Engineer: The target is adenine phosphoribosyltransferase from Halobacteria, possibly just one domain of it. The site spans helices, adjoining loops and the N-terminus.

Target sequence: MEYSYYHRRLNTDAVGRYDVTPLFADPGVFDNLVTDVGRPAPGDCTHVAGVEALGLVLGAAVARDLGCGFVPVRKGGKFPLRDEDLHRRQLTDYSGRTKTLELARELVGEGDRVFVVDDWIETGAQMWAAAHLVEDAGASVAGVSVLRAHRDERTRDLFERYDVSSIG

Starting 81-residue minibinder: MEQEFYERGRQFRRAIRRLARRQRERGQGMSASLRAFDAAFREVDDLAQRVINTNGPEEAQQEVTRAFDALQRRVELLERQ

Predicted starting complex, target first:
Amino acid sequence: MEYSYYHRRLNTDAVGRYDVTPLFADPGVFDNLVTDVGRPAPGDCTHVAGVEALGLVLGAAVARDLGCGFVPVRKGGKFPLRDEDLHRRQLTDYSGRTKTLELARELVGEGDRVFVVDDWIETGAQMWAAAHLVEDAGASVAGVSVLRAHRDERTRDLFERYDVSSIG
Amino acid sequence: MEQEFYERGRQFRRAIRRLARRQRERGQGMSASLRAFDAAFREVDDLAQRVINTNGPEEAQQEVTRAFDALQRRVELLERQ
């Protein structure tokens, strides 16, 4: 499906940004979305990483659909783990706030090829941190896929370093 | 048409990862035969997406279906290994 198929189904009457959750609620739309987001995944992909919050939902569904393992990338403090059991990366989000993303140390490692999924890329800071967390764990980034990505100076480095796909 | 092409694509993507996992469990990397199949599948899948996105004519839809049928025979051979 083209991006316009998904865009006309978004809740654009939301606060501060679009609400993508209507795409999850319709079973036919969700089937199409999961398939389209997963389409770019390399054949040797072993895992899908999903970025909190909505990338957890979409990434888990994509992992299931592809027959890959799933690994969550979570906001700081969400894992019930000690500091020595986590990889961490800080980022500055679209609002200028400093945030932390975390990945548990033992979920992926050497030889794993990880496809990283989220709903949206605006500045690229969140996806940059998530992709680097996969590499910190000793795995490789097999690709990145999202519903929508902004392609401008803010995201240039992300697109140069990683194989990034977007529907829109 | 769109649902059929989506369903067939999903089945091939899952088969590729299942076969790659099996080869990895045997201490192997992804074989040359499986890599060639994946590349051939991506060409057919790209054609299917163009046919969907342009609402392509019956002849173009039948071309995609025949290409998927040929891939099906190839994947069945790979699964027997």

Analyst: Every structure and binding effect discussed here is computed rather than measured.

Engineer: In binder helix 2, Asp45 forms a salt bridge with target Arg39. Would swapping the starting design for Asp45Phe improve our hit?

Analyst: No, a large predicted setback, with no reliable pose. Phenylalanine cannot pair with arginine's charge as aspartate does, so that bridge probably matters.

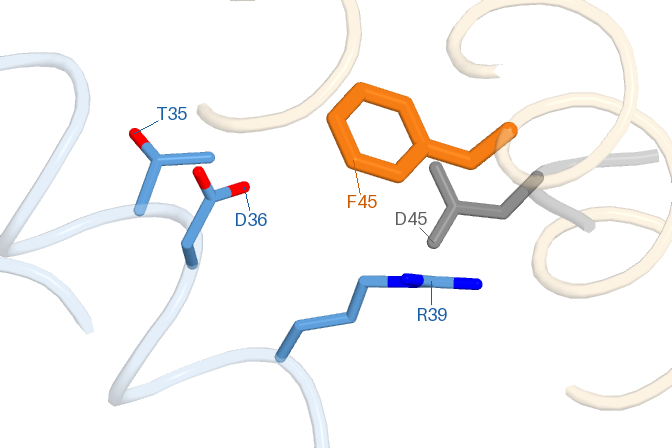
Asp45Phe near target Thr35, Asp36 and Arg39, with the old side chain gray, the new one orange and target residues blue. Throughout, dashed lines are the polar contacts of just the one model drawn; the description keeps to bonds found in a majority of the models.

Engineer: Binder Asp38, in helix 2, grazes target Gly43. Following Asp38Tyr, how does binding compare with the running best?

Analyst: It is predicted to be worse, and the placement becomes uncertain. A bulky ring may fit poorly, though such a faint contact explains little.

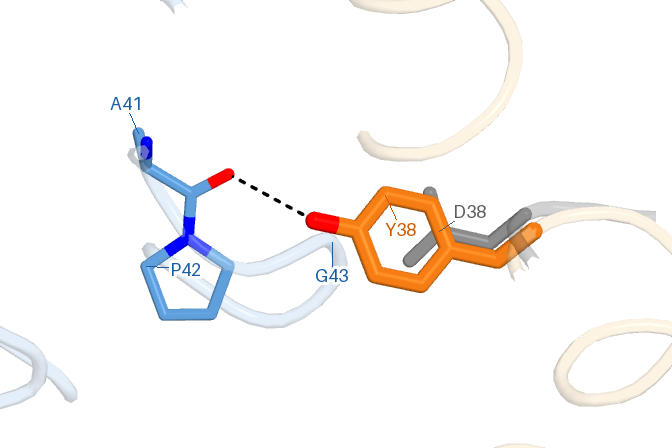
Asp38Tyr near target Ala41, Pro42 and Gly43.

Engineer: In binder helix 1, Gln3 has no lasting contact and Ile16 rests against target Gly43. Tell me whether Gln3Tyr/Ile16Lys affects binding.

Analyst: It seems to: predicted binding weakens greatly, without a dependable pose. Burying lysine's charge could be costly, but the mutations aren't separated.

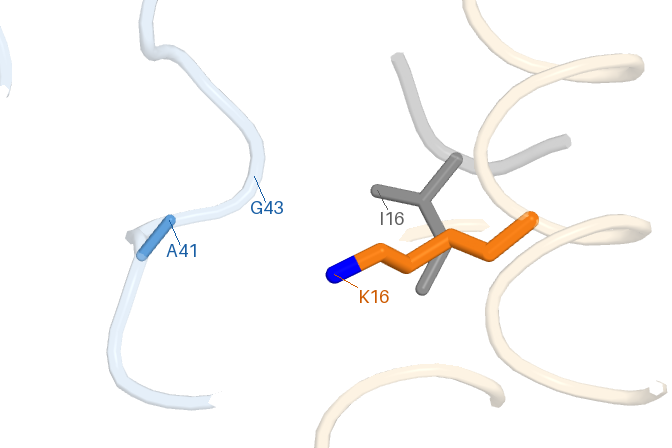
Ile16Lys near target Ala41 and Gly43.

Engineer: Also in helix 1, binder Arg10 hydrogen-bonds to target Thr35 and lies against it and Asp65, while binder Arg21 bonds to target Gly67's backbone. Does Arg10Gln/Arg21Gln hurt?

Analyst: Yes, it hurts predicted binding. Gln10 touches Thr35 and hydrogen-bonds to Asp65, but Gln21 loses contact, and binder Arg17 stops packing against target Ala41. Glutamine may lack the reach.

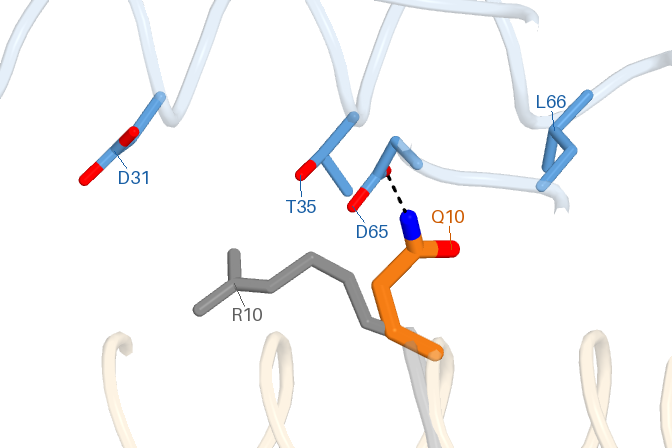
Arg10Gln near target Asp31, Thr35, Asp65 and Leu66.

Engineer: Binder Ile16 meets target Gly43, and Arg42, in binder helix 2, hydrogen-bonds to target Ala41's backbone. Is Ile16Leu/Arg42Ile worth pursuing?

Analyst: No, it is expected to bind worse. Leu16 still meets Gly43, but Ile42, whose side chain cannot hydrogen-bond, loses contact. Either mutation could contribute.

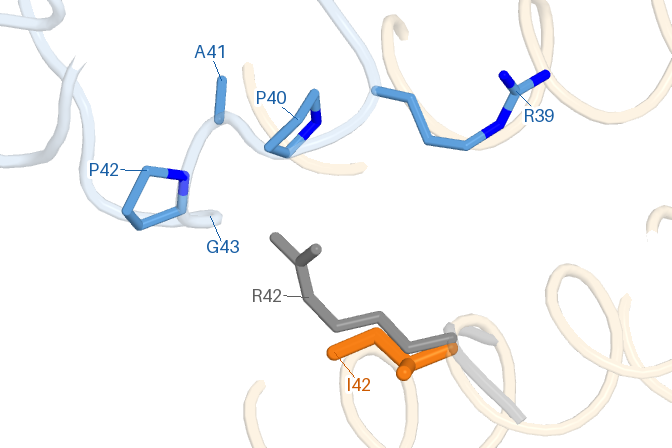
Arg42Ile near target Arg39 through Gly43.

Engineer: Binder Arg17, in helix 1, bonds to the backbone of target Ala41 and Pro42 and leans on Ala41 and Leu66. Binder Leu77, in helix 3, has no stable contact. True or false: Arg17Gln/Leu77Ala weakens binding.

Analyst: False, predicted binding strengthens, and this becomes the running best. Gln17 keeps the Pro42 bond and packs against target Gly43. Binder Ile52 now meets target Met1, and binder Asn53 bonds to target Glu2's backbone. A smaller residue at 17 may let the binder settle, though Leu77Ala could contribute.

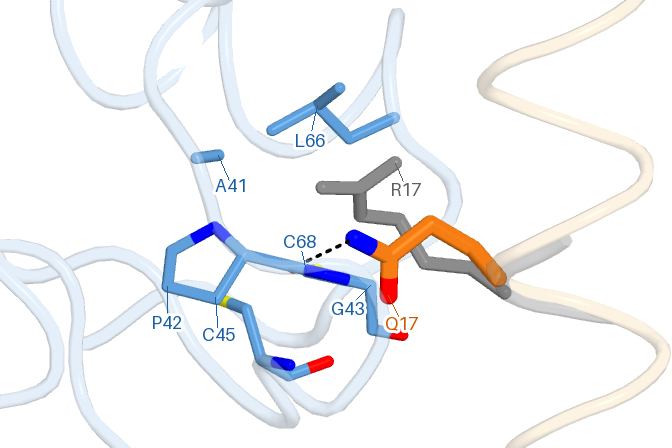
Arg17Gln near target Ala41, Pro42, Gly43 and Leu66.

Engineer: Binder Arg10 now forms a salt bridge with target Asp31, alongside its Thr35 and Asp65 contacts. Would adding Arg10Gln alone improve the running best?

Analyst: No, a large computed setback, with no trustworthy pose. Neutral glutamine cannot keep the bridge, which suggests this acidic patch favors positive charge.

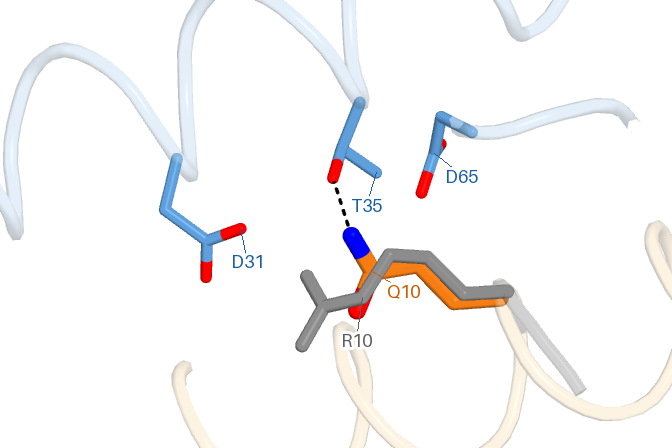
Arg10Gln near target Asp31, Thr35 and Asp65.

Engineer: Binder Ser33, in helix 2, makes no consistent contact. Following Ser33Ala, how does binding compare?

Analyst: It is predicted to be comparable. Alanine also stays off the target, which probably explains it. The running best keeps serine.

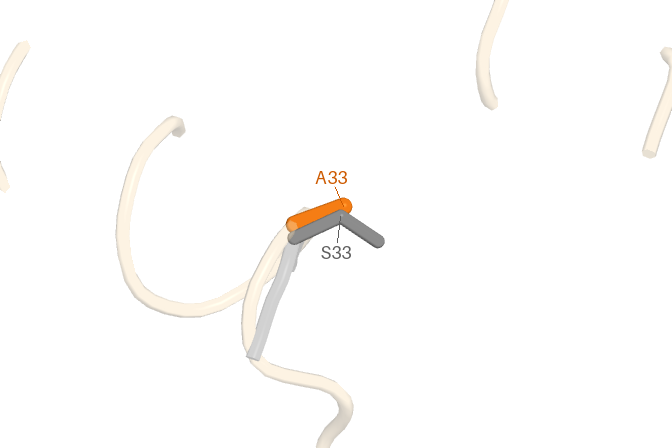
Ser33Ala, with no target residue close enough to draw.

Engineer: Binder Gln49, in helix 2, bonds to target Met1's backbone and rests on target Arg39. Tell me whether Gln49Glu affects binding.

Analyst: It seems to: modelled binding weakens sharply, with no clear placement. An acid near Arg39 looks attractive, but glutamate gives up the amide's hydrogen-bond donor and may be repelled by target Asp36.

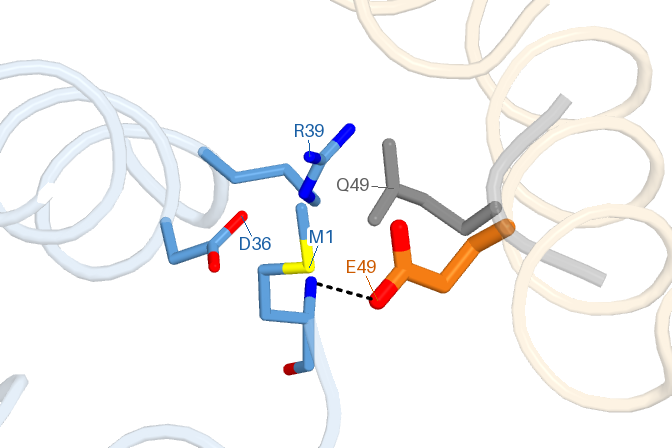
Gln49Glu near target Met1, Asp36 and Arg39.

Engineer: Back to binder Ile16, against target Gly43. Does Ile16Leu alone hurt?

Analyst: Yes, it hurts predicted binding. Leucine still meets Gly43, so the contacts don't explain it. Isoleucine's branching may fit that backbone better.

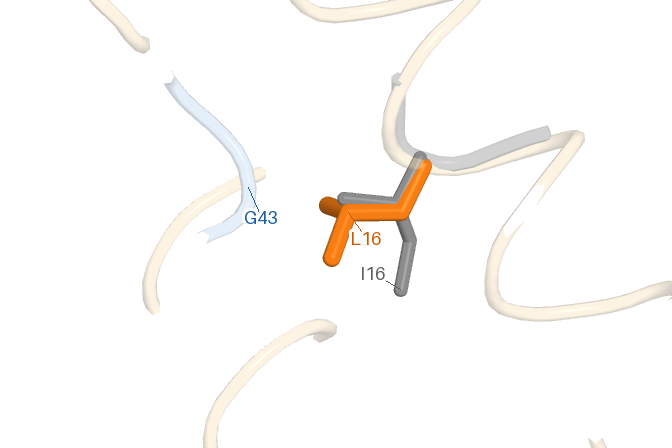
Ile16Leu near target Gly43.

Engineer: Binder Arg10 engages target Asp31, Thr35 and Asp65, while binder Arg21 now only brushes target Gly67. Is Arg10Ala/Arg21Met worth pursuing?

Analyst: No, predicted binding is far worse. Ala10 just skims Asp65. Met21 packs against target Asp44 and Thr46, and binder Arg24 gains a backbone bond to target Gly111 and a salt bridge with Asp112. However, binder Gln17 loses target Pro42 and Gly43, and binder Met30 also loses Gly43. Removing Arg10 plausibly outweighs the gains, though this trial doesn't isolate it.

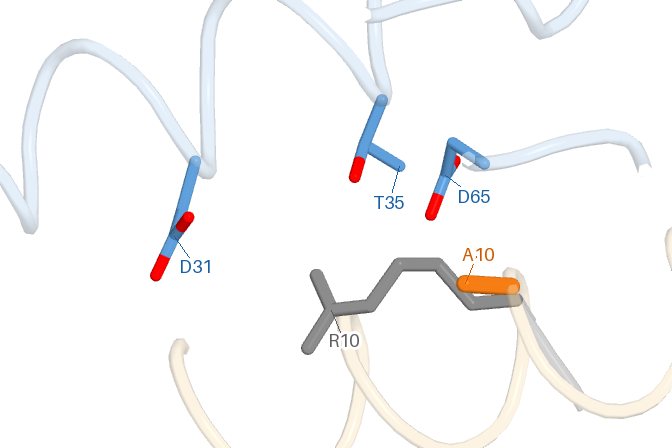
Arg10Ala near target Asp31, Thr35 and Asp65.

Engineer: Binder Glu2, in helix 1, lies against target Met1. True or false: Glu2Asp weakens binding.

Analyst: False; predicted binding barely shifts, and glutamate stays. Asp2 still meets Met1, and binder Gln3 gains a hydrogen bond to target Asn32, while binder Ile52's packing and Asn53's backbone bond disappear. These changes may cancel.

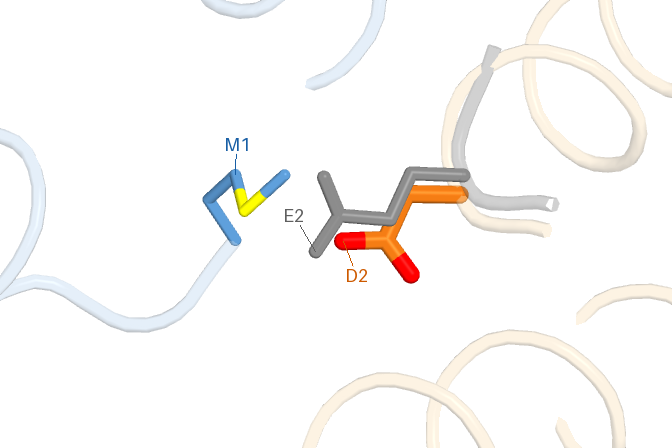
Glu2Asp near target Met1.

Engineer: In binder helix 1, Tyr6 packs against target Asn32, Thr35 and Asp36, hydrogen-bonding to Asp36 and Met1's backbone. Binder Arg13 touches target Leu66, near the like charge of target Arg39. Would Tyr6Gln/Arg13Asp improve our hit?

Analyst: No, a large predicted setback, leaving no convincing pose. Losing the ring's packing may outweigh any relief of repulsion, but either mutation could be responsible.

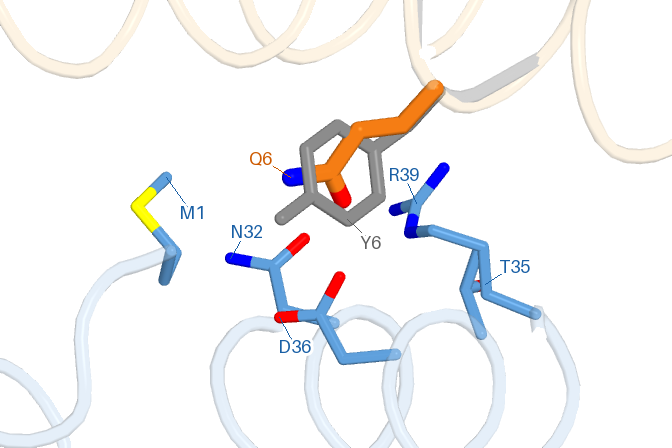
Tyr6Gln, laid onto the earlier design's pose, near target Met1, Asn32, Thr35 and Asp36.

Engineer: In binder helix 2, Asp38 grazes target Gly43, and Asn53 touches target Glu2 and bonds to its backbone. Following Asp38Asn/Asn53Thr, how does binding compare?

Analyst: It is predicted to be far worse, with the pose unresolved. Threonine may miss the backbone bond, or Asp38's charge may matter, since both replacements tried there remove it.

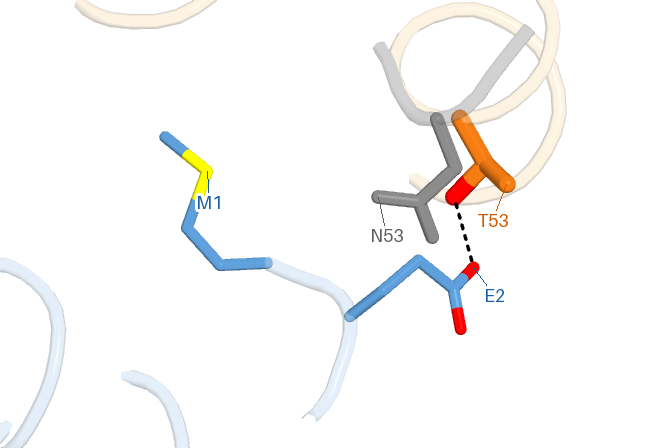
Asn53Thr near target Met1 and Glu2.

Engineer: Binder Gln17 bonds to target Pro42's backbone and rests on Gly43. Tell me whether Gln17Val affects binding.

Analyst: It seems to: predicted binding improves, making this the running best. Val17 lightly touches target Gly43, Cys45, Leu66, Gly67 and Cys68. Binder Arg13 gains packing against target Arg39, while binder Asn53 loses its backbone bond. A compact hydrophobic side chain probably suits this largely nonpolar recess.

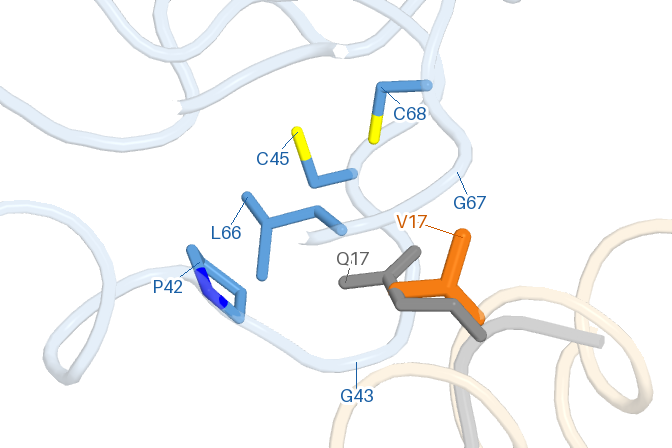
Gln17Val near target Pro42, Gly43, Cys45, Leu66, Gly67 and Cys68.

Engineer: Binder Arg10 still engages target Asp31, Thr35 and Asp65, and binder Ile16 meets target Gly43. Does Arg10Leu/Ile16Leu hurt?

Analyst: Yes, predicted binding suffers greatly, and no reliable pose emerges. Leucine cannot make Arg10's polar bonds, and Ile16Leu is unfavorable alone, so both probably contribute.

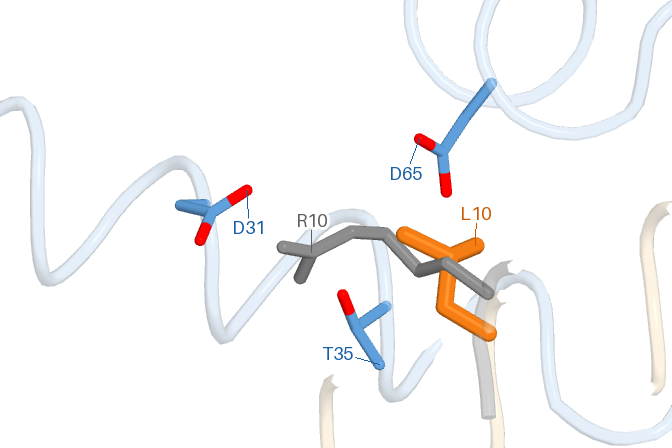
Arg10Leu near target Asp31, Thr35 and Asp65.

Engineer: Which design is best overall?

Analyst: Arg17Val/Leu77Ala, predicted to bind far better than the start, with a confidently modelled interface: MEQEFYERGRQFRRAIVRLARRQRERGQGMSASLRAFDAAFREVDDLAQRVINTNGPEEAQQEVTRAFDALQRRVEALERQ

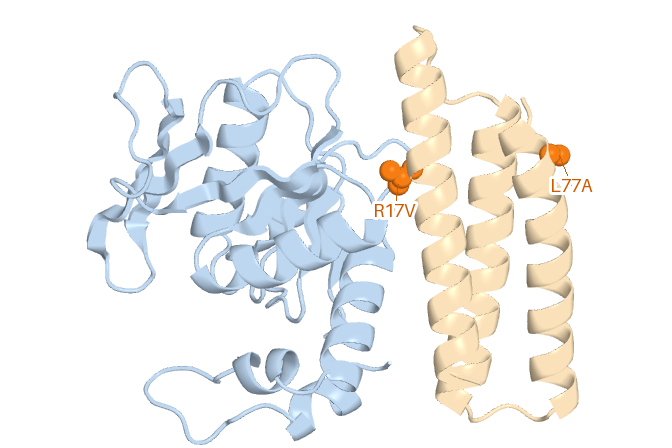
The final complex, with the target pale blue, the binder pale orange and the side chains changed by Arg17Val/Leu77Ala as orange spheres.

Engineer: What does this target want from a binder?

Analyst: On binder helix 1, the predictions favor a long, positive Arg10 by target Asp31 and Asp65, isoleucine at 16 against target Gly43, and a compact nonpolar residue at 17. Binder Tyr6 supplies aromatic packing and hydrogen bonds, and Arg14 forms a salt bridge with target Asp65, though neither is tested alone.

On helix 2, they favor acidic Asp45 and neutral Gln49 beside target Arg39, and more tentatively Arg42 for its backbone bond and Asn53 by the target's N-terminus. They argue against replacing Arg10, and against aromatic rings at 38 or 45, glutamate at 49, and even leucine at 16.